# Binder swaps against a WxL domain-containing protein

A tyrosine stands out among the small and branched side chains of the last strand of this target, a WxL domain-containing protein from Actinomycetes. The starting design is a 68-residue minibinder.

Target sequence: MSLTGLTSDFTLTGVPGATASEPDAVAFTVETNNLAGYSVTVQAATATLVADTAGNTDSIPIGALRVSNSADVLTPVSNAATVLVHTQGTRSAEGGDDLTNDYSVAIPFVNSDTYSVTLNYIAATL

Starting binder: NKADPTDPDGDYATLRIRPGFGPIDIPADDDVSNLDAHPRFRAALALAFEANAQGWTEEQYYRRVREL

Predicted complex (target, then binder):
């Protein structure tokens, strides 16, 4: 099994109180010949998005960030559990399945800054 | 700086999201009904977090995953 072509980074930008959205913010390709198929899950590395500026003590809770799940529903991201973003009961197409996820964030009242997090994508055979 | 909804170049919060990756082969006879509790999946997830913190390539991650 392989997971390739994963988006290296992206941004969501807006003012406090707004919701910022990016359709197809993450793209990737999964290839497997596993008879029972595969799943793709996402989990955050940290409980918050961390401010870039030294002295900025604000953070954004990870649950304000949402990803489209396997039912195409925007679901809060977590650092304690995974979100299922794709599942299928059959092998991929030859050359792989090209997949995307939508992202959104409800921006809280925080200092103007860049807030960063790492999200881990895991593809698993079923 | 403060947020100003009337200023198109006003104060913004920018969220920078870096996706990391971690493929794992689960044995065909294993119970996948709760993947979050699966020992190989948990090990691969921990290894994926380390790979992203260390800046590993996809090939370096795959090499380590095959040892699980």
């Amino acid at each position: 099994m392989s997971l390739t072509g994963l988006t290296s980074d992206f941004t969501l930008t807006g003012v406090p109180g707004a919701t910022a959205s990016e359709p197809d913010a993450v793209a990737f390709t999964v290839e497997t010949n596993n008879l029972a198929g595969y799943s793709v899950t996402v989990q955050a590395a940290t409980a918050t998005l961390v401010a870039d500026t030294a002295g900025n003590t604000d953070s954004i809770p990870i649950g304000a960030l949402r990803v489209s799940n396997s039912a195409d529903v925007l679901t809060p991201v977590s650092n304690a559990a995974t979100v299922l973003v794709h599942t299928q009961g059959t092998r991929s197409a030859e050359g792989g399945d090209d997949l995307t996820n939508d992202y959104s964030v409800a921006i809280p009242f925080v200092n103007s800054d860049t807030y960063s997090v790492t999200l881990n994508y895991i593809a698993a055979t079923l | 700086n403060k947020a100003d909804p009337t200023d198109p170049d006003g104060d913004y919060a920018t969220l920078r999201i870096r996706p990391g990756f971690g493929p794992i082969d689960i044995p065909a006879d294993d119970d996948v009904s709760n993947l979050d509790a699966h020992p190989r999946f948990r090990a691969a997830l921990a290894l994926a977090f380390e790979a992203n913190a260390q800046g590993w390539t996809e090939e370096q991650y795959y090499r380590r995953v095959r040892e699980l």

All structures and binding outcomes here are computed, not measured. Each design is compared with the reference, the best binder so far, which is initially the starting one and has no reliable modelled pose. Swaps are always in the binder, and three-letter residues belong to the target unless marked as the binder's.

## 1. Positions 17 and 36

In a word, swapping isoleucine 17 to threonine and aspartate 36 to asparagine is predicted to be worse. The strand loses a hydrophobic side chain and a loop loses a charge, but neither binder docks convincingly, so contacts offer no explanation.

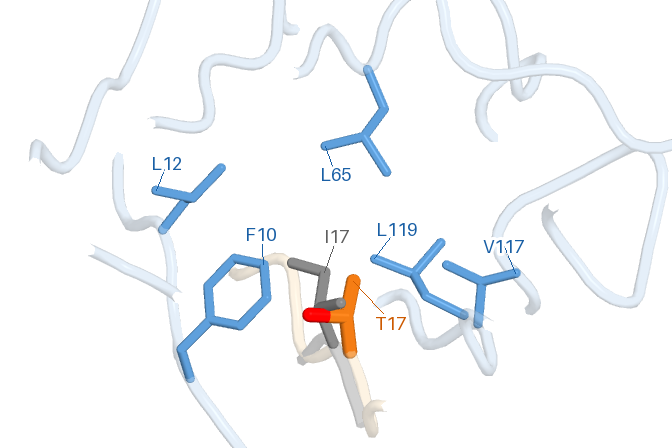
Isoleucine 17 (gray) to threonine (orange), with target residues including Phe10, Leu65 and Leu119 in blue. Each close-up shows one of several predicted models, with close polar atoms joined by dashes; the text counts only contacts that most of the models share.

## 2. Positions 3 and 16

Put simply, alanine 3 to tyrosine with arginine 16 to isoleucine makes the modelled binder stick less tightly. A loop gains a ring and the strand loses a charge. The pose stays uncertain, leaving the cause unknown.

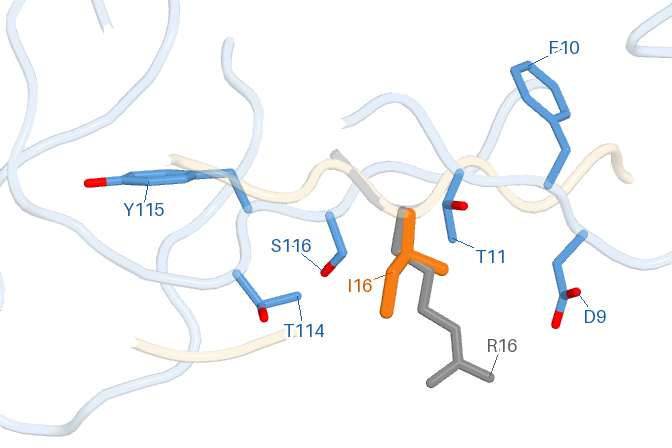
Arginine 16 to isoleucine, with target Asp9, Thr114 and Ser116.

## 3. Positions 12 and 62

Predicted binding after tyrosine 12 to phenylalanine and tyrosine 62 to leucine: about unchanged. The binder's loop residue Phe12 now rests on Thr13, Gly14 and Val15, its backbone bonding to Ser112, while position 62 in the second helix makes no lasting contact. The reference stays.

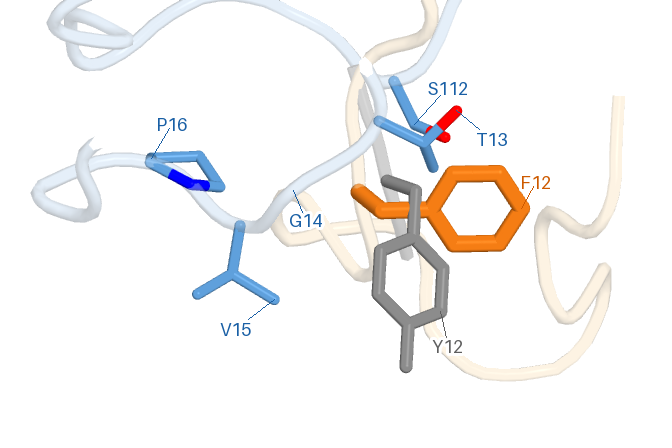
Tyrosine 12 to phenylalanine, with target Thr13, Gly14 and Val15.

## 4. Positions 52 and 58

The computed verdict on asparagine 52 to histidine and glutamate 58 to arginine is roughly neutral. These swaps, one in each helix, leave the binder without a dependable pose, so the reference stands.

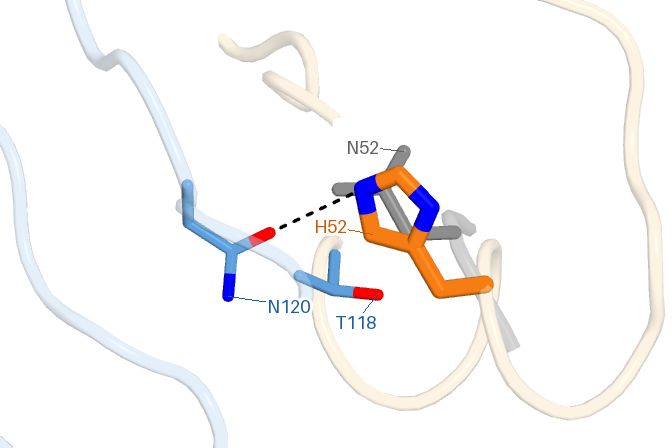
Asparagine 52 to histidine, with target Thr118 and Asn120.

## 5. Positions 23 and 45

Proline 23 to phenylalanine with leucine 45 to glutamine makes the binder stick far more tightly in the model. A defined pose emerges. In the strand, the binder's Phe23 lies against Met1, Ser2 and Ala123; from the first helix, its Gln45 hydrogen-bonds to Gln43 and Asn120 and touches Ile122.

Removing proline may make the strand more regular, and an amide suits a patch of amides better than leucine does. Credit is shared, and both swaps enter the reference.

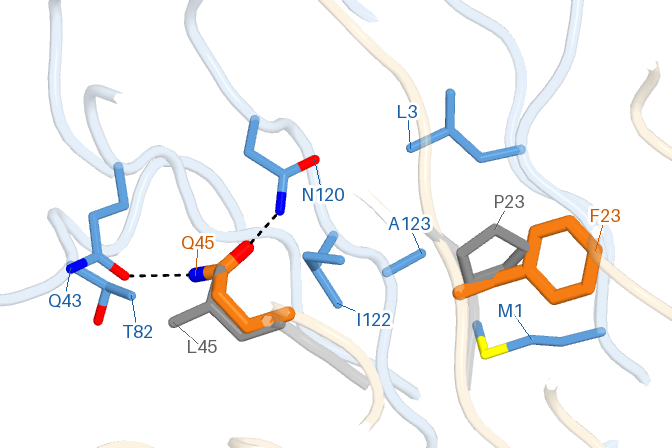
Leucine 45 to glutamine and proline 23 to phenylalanine, with target Met1, Gln43, Asn120 and Ala123.

## 6. Positions 11 and 36

Expected binding after aspartate 11 to asparagine and aspartate 36 to glutamate: sharply reduced. Loop position 11 only grazes the target either way. Glutamate keeps the hydrogen bonds to Thr82 but leaves Ala81, and the binder's Phe41 loses Thr41. The extra length may shift the neighboring helix.

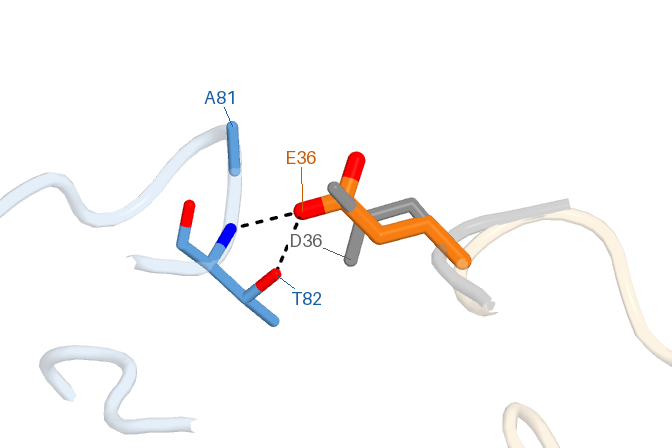
Aspartate 36 to glutamate, with target Ala81 and Thr82.

## 7. Positions 11, 23 and 32

Taken together, aspartate 11 to serine, phenylalanine 23 to tryptophan and valine 32 to tryptophan are predicted to be much worse. Serine settles against Pro16, and loop position 32 still meets Leu126. The binder's Trp23 keeps Ala123 but loses Met1 and Ser2, suggesting that the larger ring fits poorly beside the target's N-terminus.

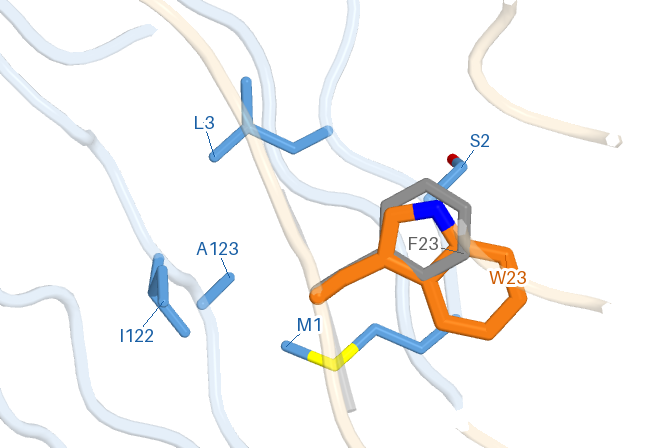
Phenylalanine 23 to tryptophan, with target Met1, Ser2 and Ala123.

## 8. Positions 12 and 22

Tyrosine 12 to glutamine with glycine 22 to alanine loosens the modelled grip greatly. Glutamine gains a backbone bond to Ser112 but drops the ring's contact with Val15. Alanine keeps the strand's backbone bonds to Tyr121 and Ala123 and adds a methyl against Ile122. Lost ring packing or crowding could be responsible.

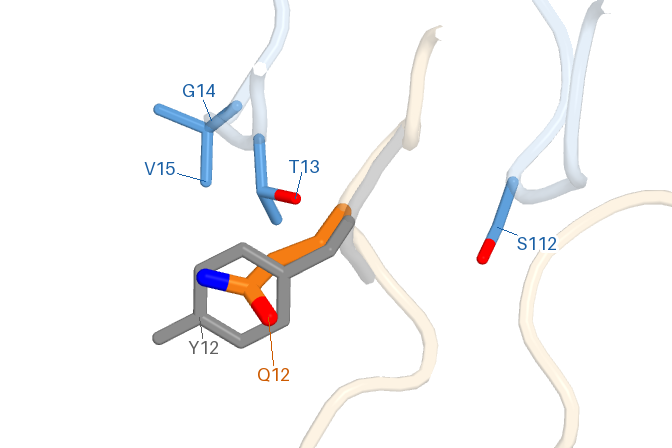
Tyrosine 12 to glutamine, with target Thr13, Gly14 and Val15.

## 9. Positions 21, 22 and 26

Computed binding after phenylalanine 21 to glutamate, glycine 22 to serine and isoleucine 26 to methionine: much reduced. Glutamate bonds to the Leu6 backbone, serine adds bonds to Asn120 and Tyr121, and methionine rests on Thr125. These gains do not explain the drop. Placing a charge against Leu3 and Leu6, which phenylalanine only brushed, may be costly.

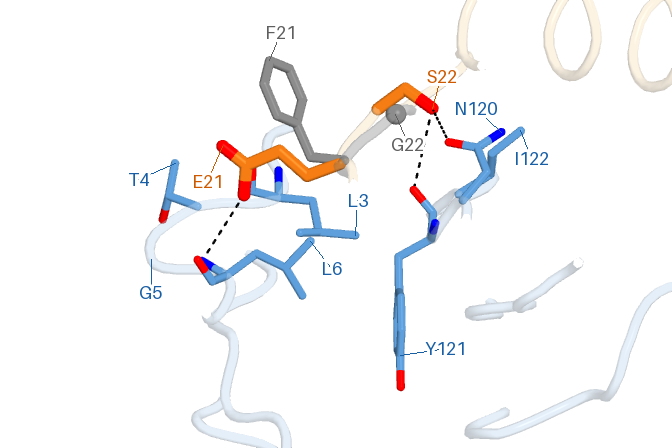
Glycine 22 to serine and phenylalanine 21 to glutamate, with target Leu3, Leu6 and Asn120.

## 10. Positions 25 and 58

In a word, the prediction for aspartate 25 to phenylalanine and glutamate 58 to glutamine is worse. Position 58 loses its faint contacts, and position 25 trades its bond to the Met1 backbone for pairing with Ala123 and Thr125. The binder's Phe23 now pairs with Tyr121 and Ala123, as its Gly22 did, while its Gly20 loses its partners. The strand appears to have slipped by one residue.

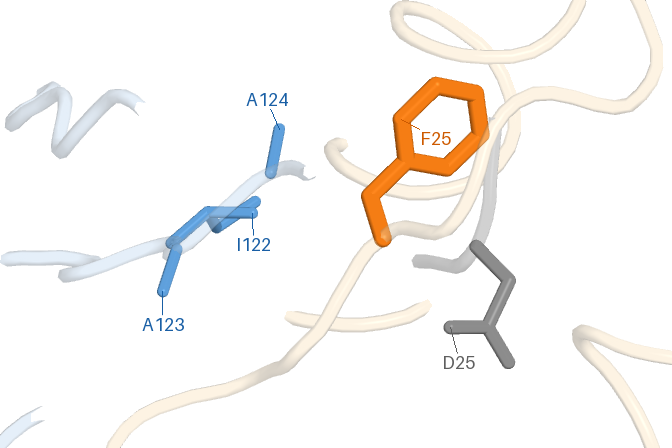
Aspartate 25 to phenylalanine, the old binder laid onto the new pose, with target Ile122, Ala123 and Ala124.

## 11. Positions 14 and 32

Put simply, threonine 14 to histidine with valine 32 to threonine tightens predicted binding. Histidine preserves the hydrogen bond to Thr13 and the backbone pairing with Asp113 and Tyr115, while its packing moves from Thr11 to Thr13 and Thr114. A polar ring plausibly suits these threonines. Position 32 still touches Leu126, and both swaps carry forward.

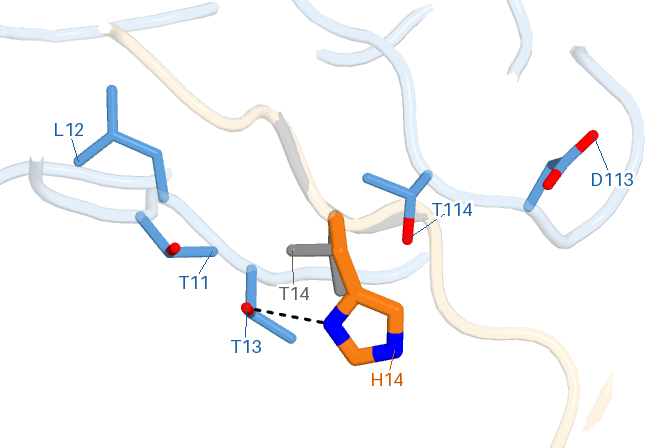
Threonine 14 to histidine, with target Thr11, Thr13 and Thr114.

## 12. Positions 1, 12 and 21

Modelled binding after asparagine 1 to methionine, tyrosine 12 to tryptophan and phenylalanine 21 to leucine: greatly reduced. Position 1 stays free, and leucine meets Leu6. Tryptophan trades backbone pairing with Asp113 for a bond to Ser112 and, like glutamine earlier, misses Val15. A single six-membered ring may fit there best.

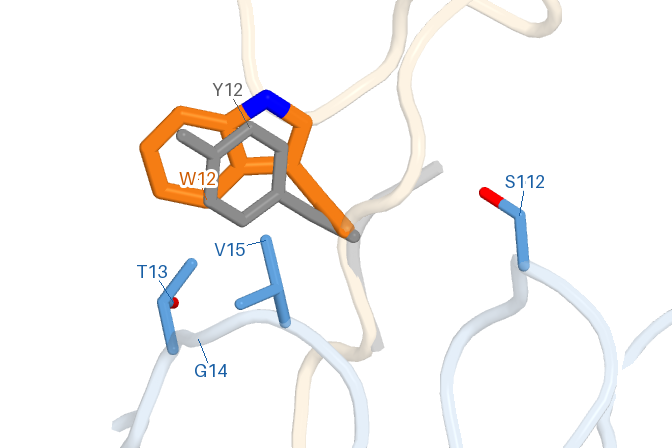
Tyrosine 12 to tryptophan, with target Gly14, Val15 and Ser112.

## 13. Positions 15, 49 and 58

Summed up, leucine 15 to isoleucine, phenylalanine 49 to threonine and glutamate 58 to valine are predicted to be better. Isoleucine, whose branched shape favors strands, keeps Val105 and exchanges Leu49 and Ile60 for Leu12 and Tyr115. In the first helix, threonine replaces broad ring packing with a hydrogen bond to Asn120. Valine rests on Thr4, which glutamate only skimmed. Any could contribute, and all join the reference.

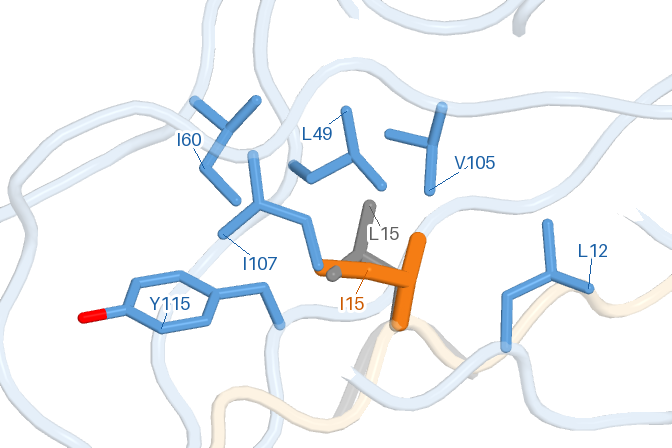
Leucine 15 to isoleucine, with target Leu12, Val105 and Tyr115.

## 14. Positions 16, 21 and 24

Arginine 16 to serine, phenylalanine 21 to asparagine and isoleucine 24 to methionine make the modelled binder stick far less tightly. Serine gives up the salt bridge to Asp9, asparagine puts a polar group against Leu3 and Leu6, and methionine loses Ala124. Backbone pairing at 16 and 24 survives, so the cost may lie in side chains, though none can be singled out.

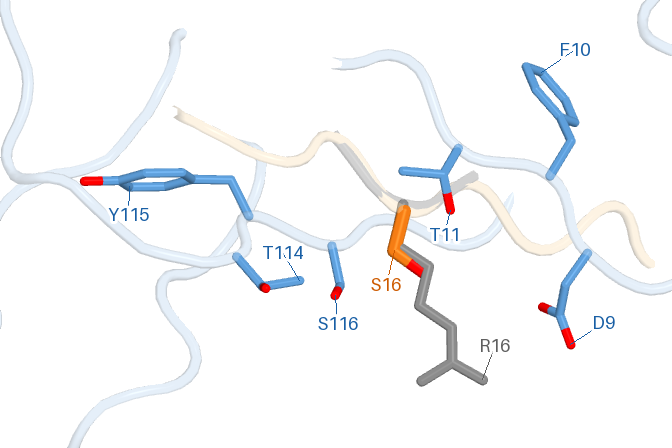
Arginine 16 to serine, with target Asp9 and Ser116.

## 15. Positions 2, 13 and 35

Predicted binding after lysine 2 to arginine, alanine 13 to glutamine and leucine 35 to phenylalanine: reduced. Position 2 loses a glancing contact, while phenylalanine spreads from Ala124 onto Ser39, Thr41 and Leu126. Glutamine leaves Tyr115 and bonds to the backbones of Val110, Asn111 and Asp113. The added contacts do not account for the result; alanine may simply fit better against Tyr115.

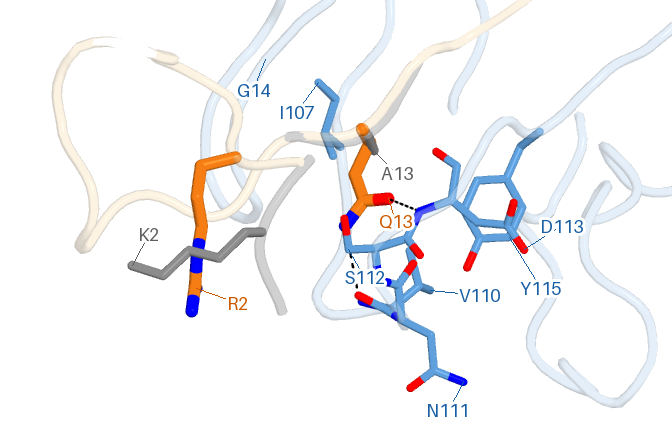
Alanine 13 to glutamine and lysine 2 to arginine, with target Val110, Ser112 and Tyr115.

## 16. Positions 16, 18 and 52

The one-word prediction for arginine 16 to alanine, arginine 18 to lysine and asparagine 52 to leucine is better. Both strand positions lose Asp9 but keep their backbone pairing, so the salt bridge looks dispensable. Leucine packs against Thr118, which asparagine hardly reached, perhaps steadying the first helix. All three swaps are kept.

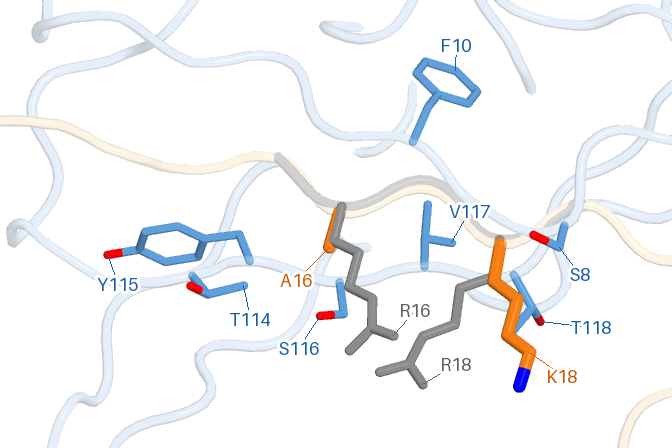
Arginine 16 to alanine and arginine 18 to lysine, with target Ser116, Val117 and Thr118.

## 17. Positions 14, 18 and 26

Histidine 14 to valine, lysine 18 to arginine and isoleucine 26 to phenylalanine weaken the predicted hold severely. No reliable pose remains. Valine cannot make histidine's side-chain bond to Thr13, and phenylalanine adds bulk where the backbone bonded to Thr125. Arginine 18 was compatible with earlier references, making it the less likely cause.

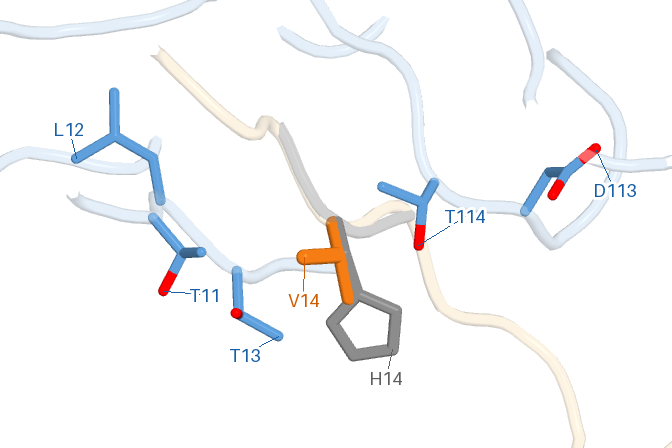
Histidine 14 to valine, with target Thr13 and Thr114.

## 18. Positions 16, 19 and 41

Expected binding after alanine 16 to phenylalanine, proline 19 to arginine and phenylalanine 41 to leucine: sharply reduced. The pose becomes uncertain. Alanine had rested on Ser116, proline on Leu6 and Tyr121, and the helix's phenylalanine on Thr41, Thr82, Ile122 and Ala124. Disturbing any of these could be responsible.

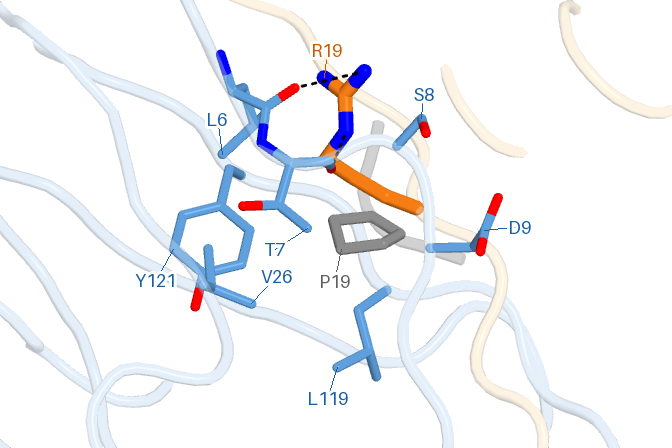
Proline 19 to arginine, with target Leu6, Asp9 and Tyr121.

## 19. Positions 19, 22 and 36

In short, proline 19 to lysine, glycine 22 to tyrosine and aspartate 36 to glutamate are predicted to be far worse. Lysine gains a salt bridge to Asp9 and bonds to nearby backbone, but abandons Leu6 and Tyr121. Tyrosine presses on Asn120, which loses a bond to the binder's Gln45 backbone, while glutamate retains Thr82. Lost nonpolar packing and crowding may outweigh the new polar contacts.

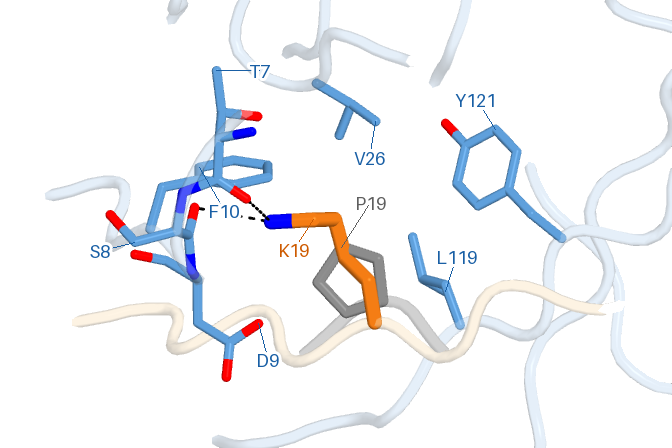
Proline 19 to lysine, with target Thr7, Ser8, Asp9 and Tyr121.

## What the target wants

The best binder is design 16, predicted to bind far better than the start and with a confident interface.

Final binder: NKADPTDPDGDYAHIAIKPGFGFIDIPADDDTSNLDAHPRFRAAQALATEALAQGWTVEQYYRRVREL

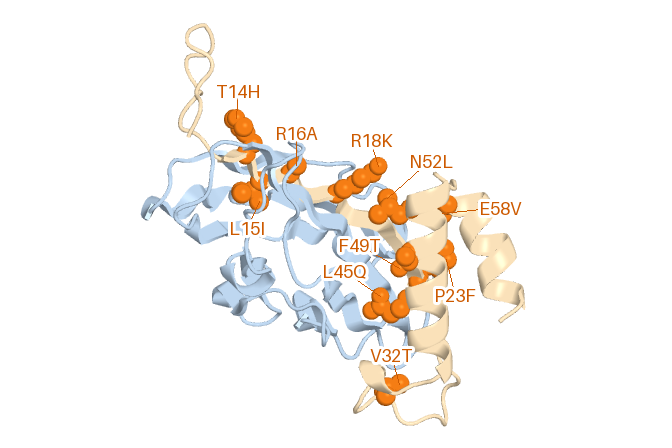
The final complex, target pale blue and binder pale orange, with side chains that differ from the start as orange spheres.

The predictions favor a binder strand, positions 13 to 24, that pairs with Phe10, Leu12 and Gly14 on one side and with Asp113 through Thr125 on the other. Its preferred side chains are largely nonpolar: alanine 13 and isoleucine 15 at Tyr115, isoleucine 17 at Phe10, Leu65 and Leu119, proline 19 at Tyr121, phenylalanine 21 at Leu6, phenylalanine 23 at the N-terminus and isoleucine 24 at Ala124. Histidine 14 supplies a polar partner for Thr13.

Around the strand, the models favor tyrosine 12 at Val15, a short aspartate 36 at Thr82, phenylalanine 41 and leucine 52 for helix packing, and polar glutamine 45 and threonine 49 at Asn120.

Because swaps came in groups, these preferences are inferences. The predictions argue against any side chain at 22, positive charge at 19, polar groups at 21, glutamate at 36, and tryptophan at 12 or 23. They give little reason to chase Asp9, or to add hydrogen bonds at the expense of nonpolar packing.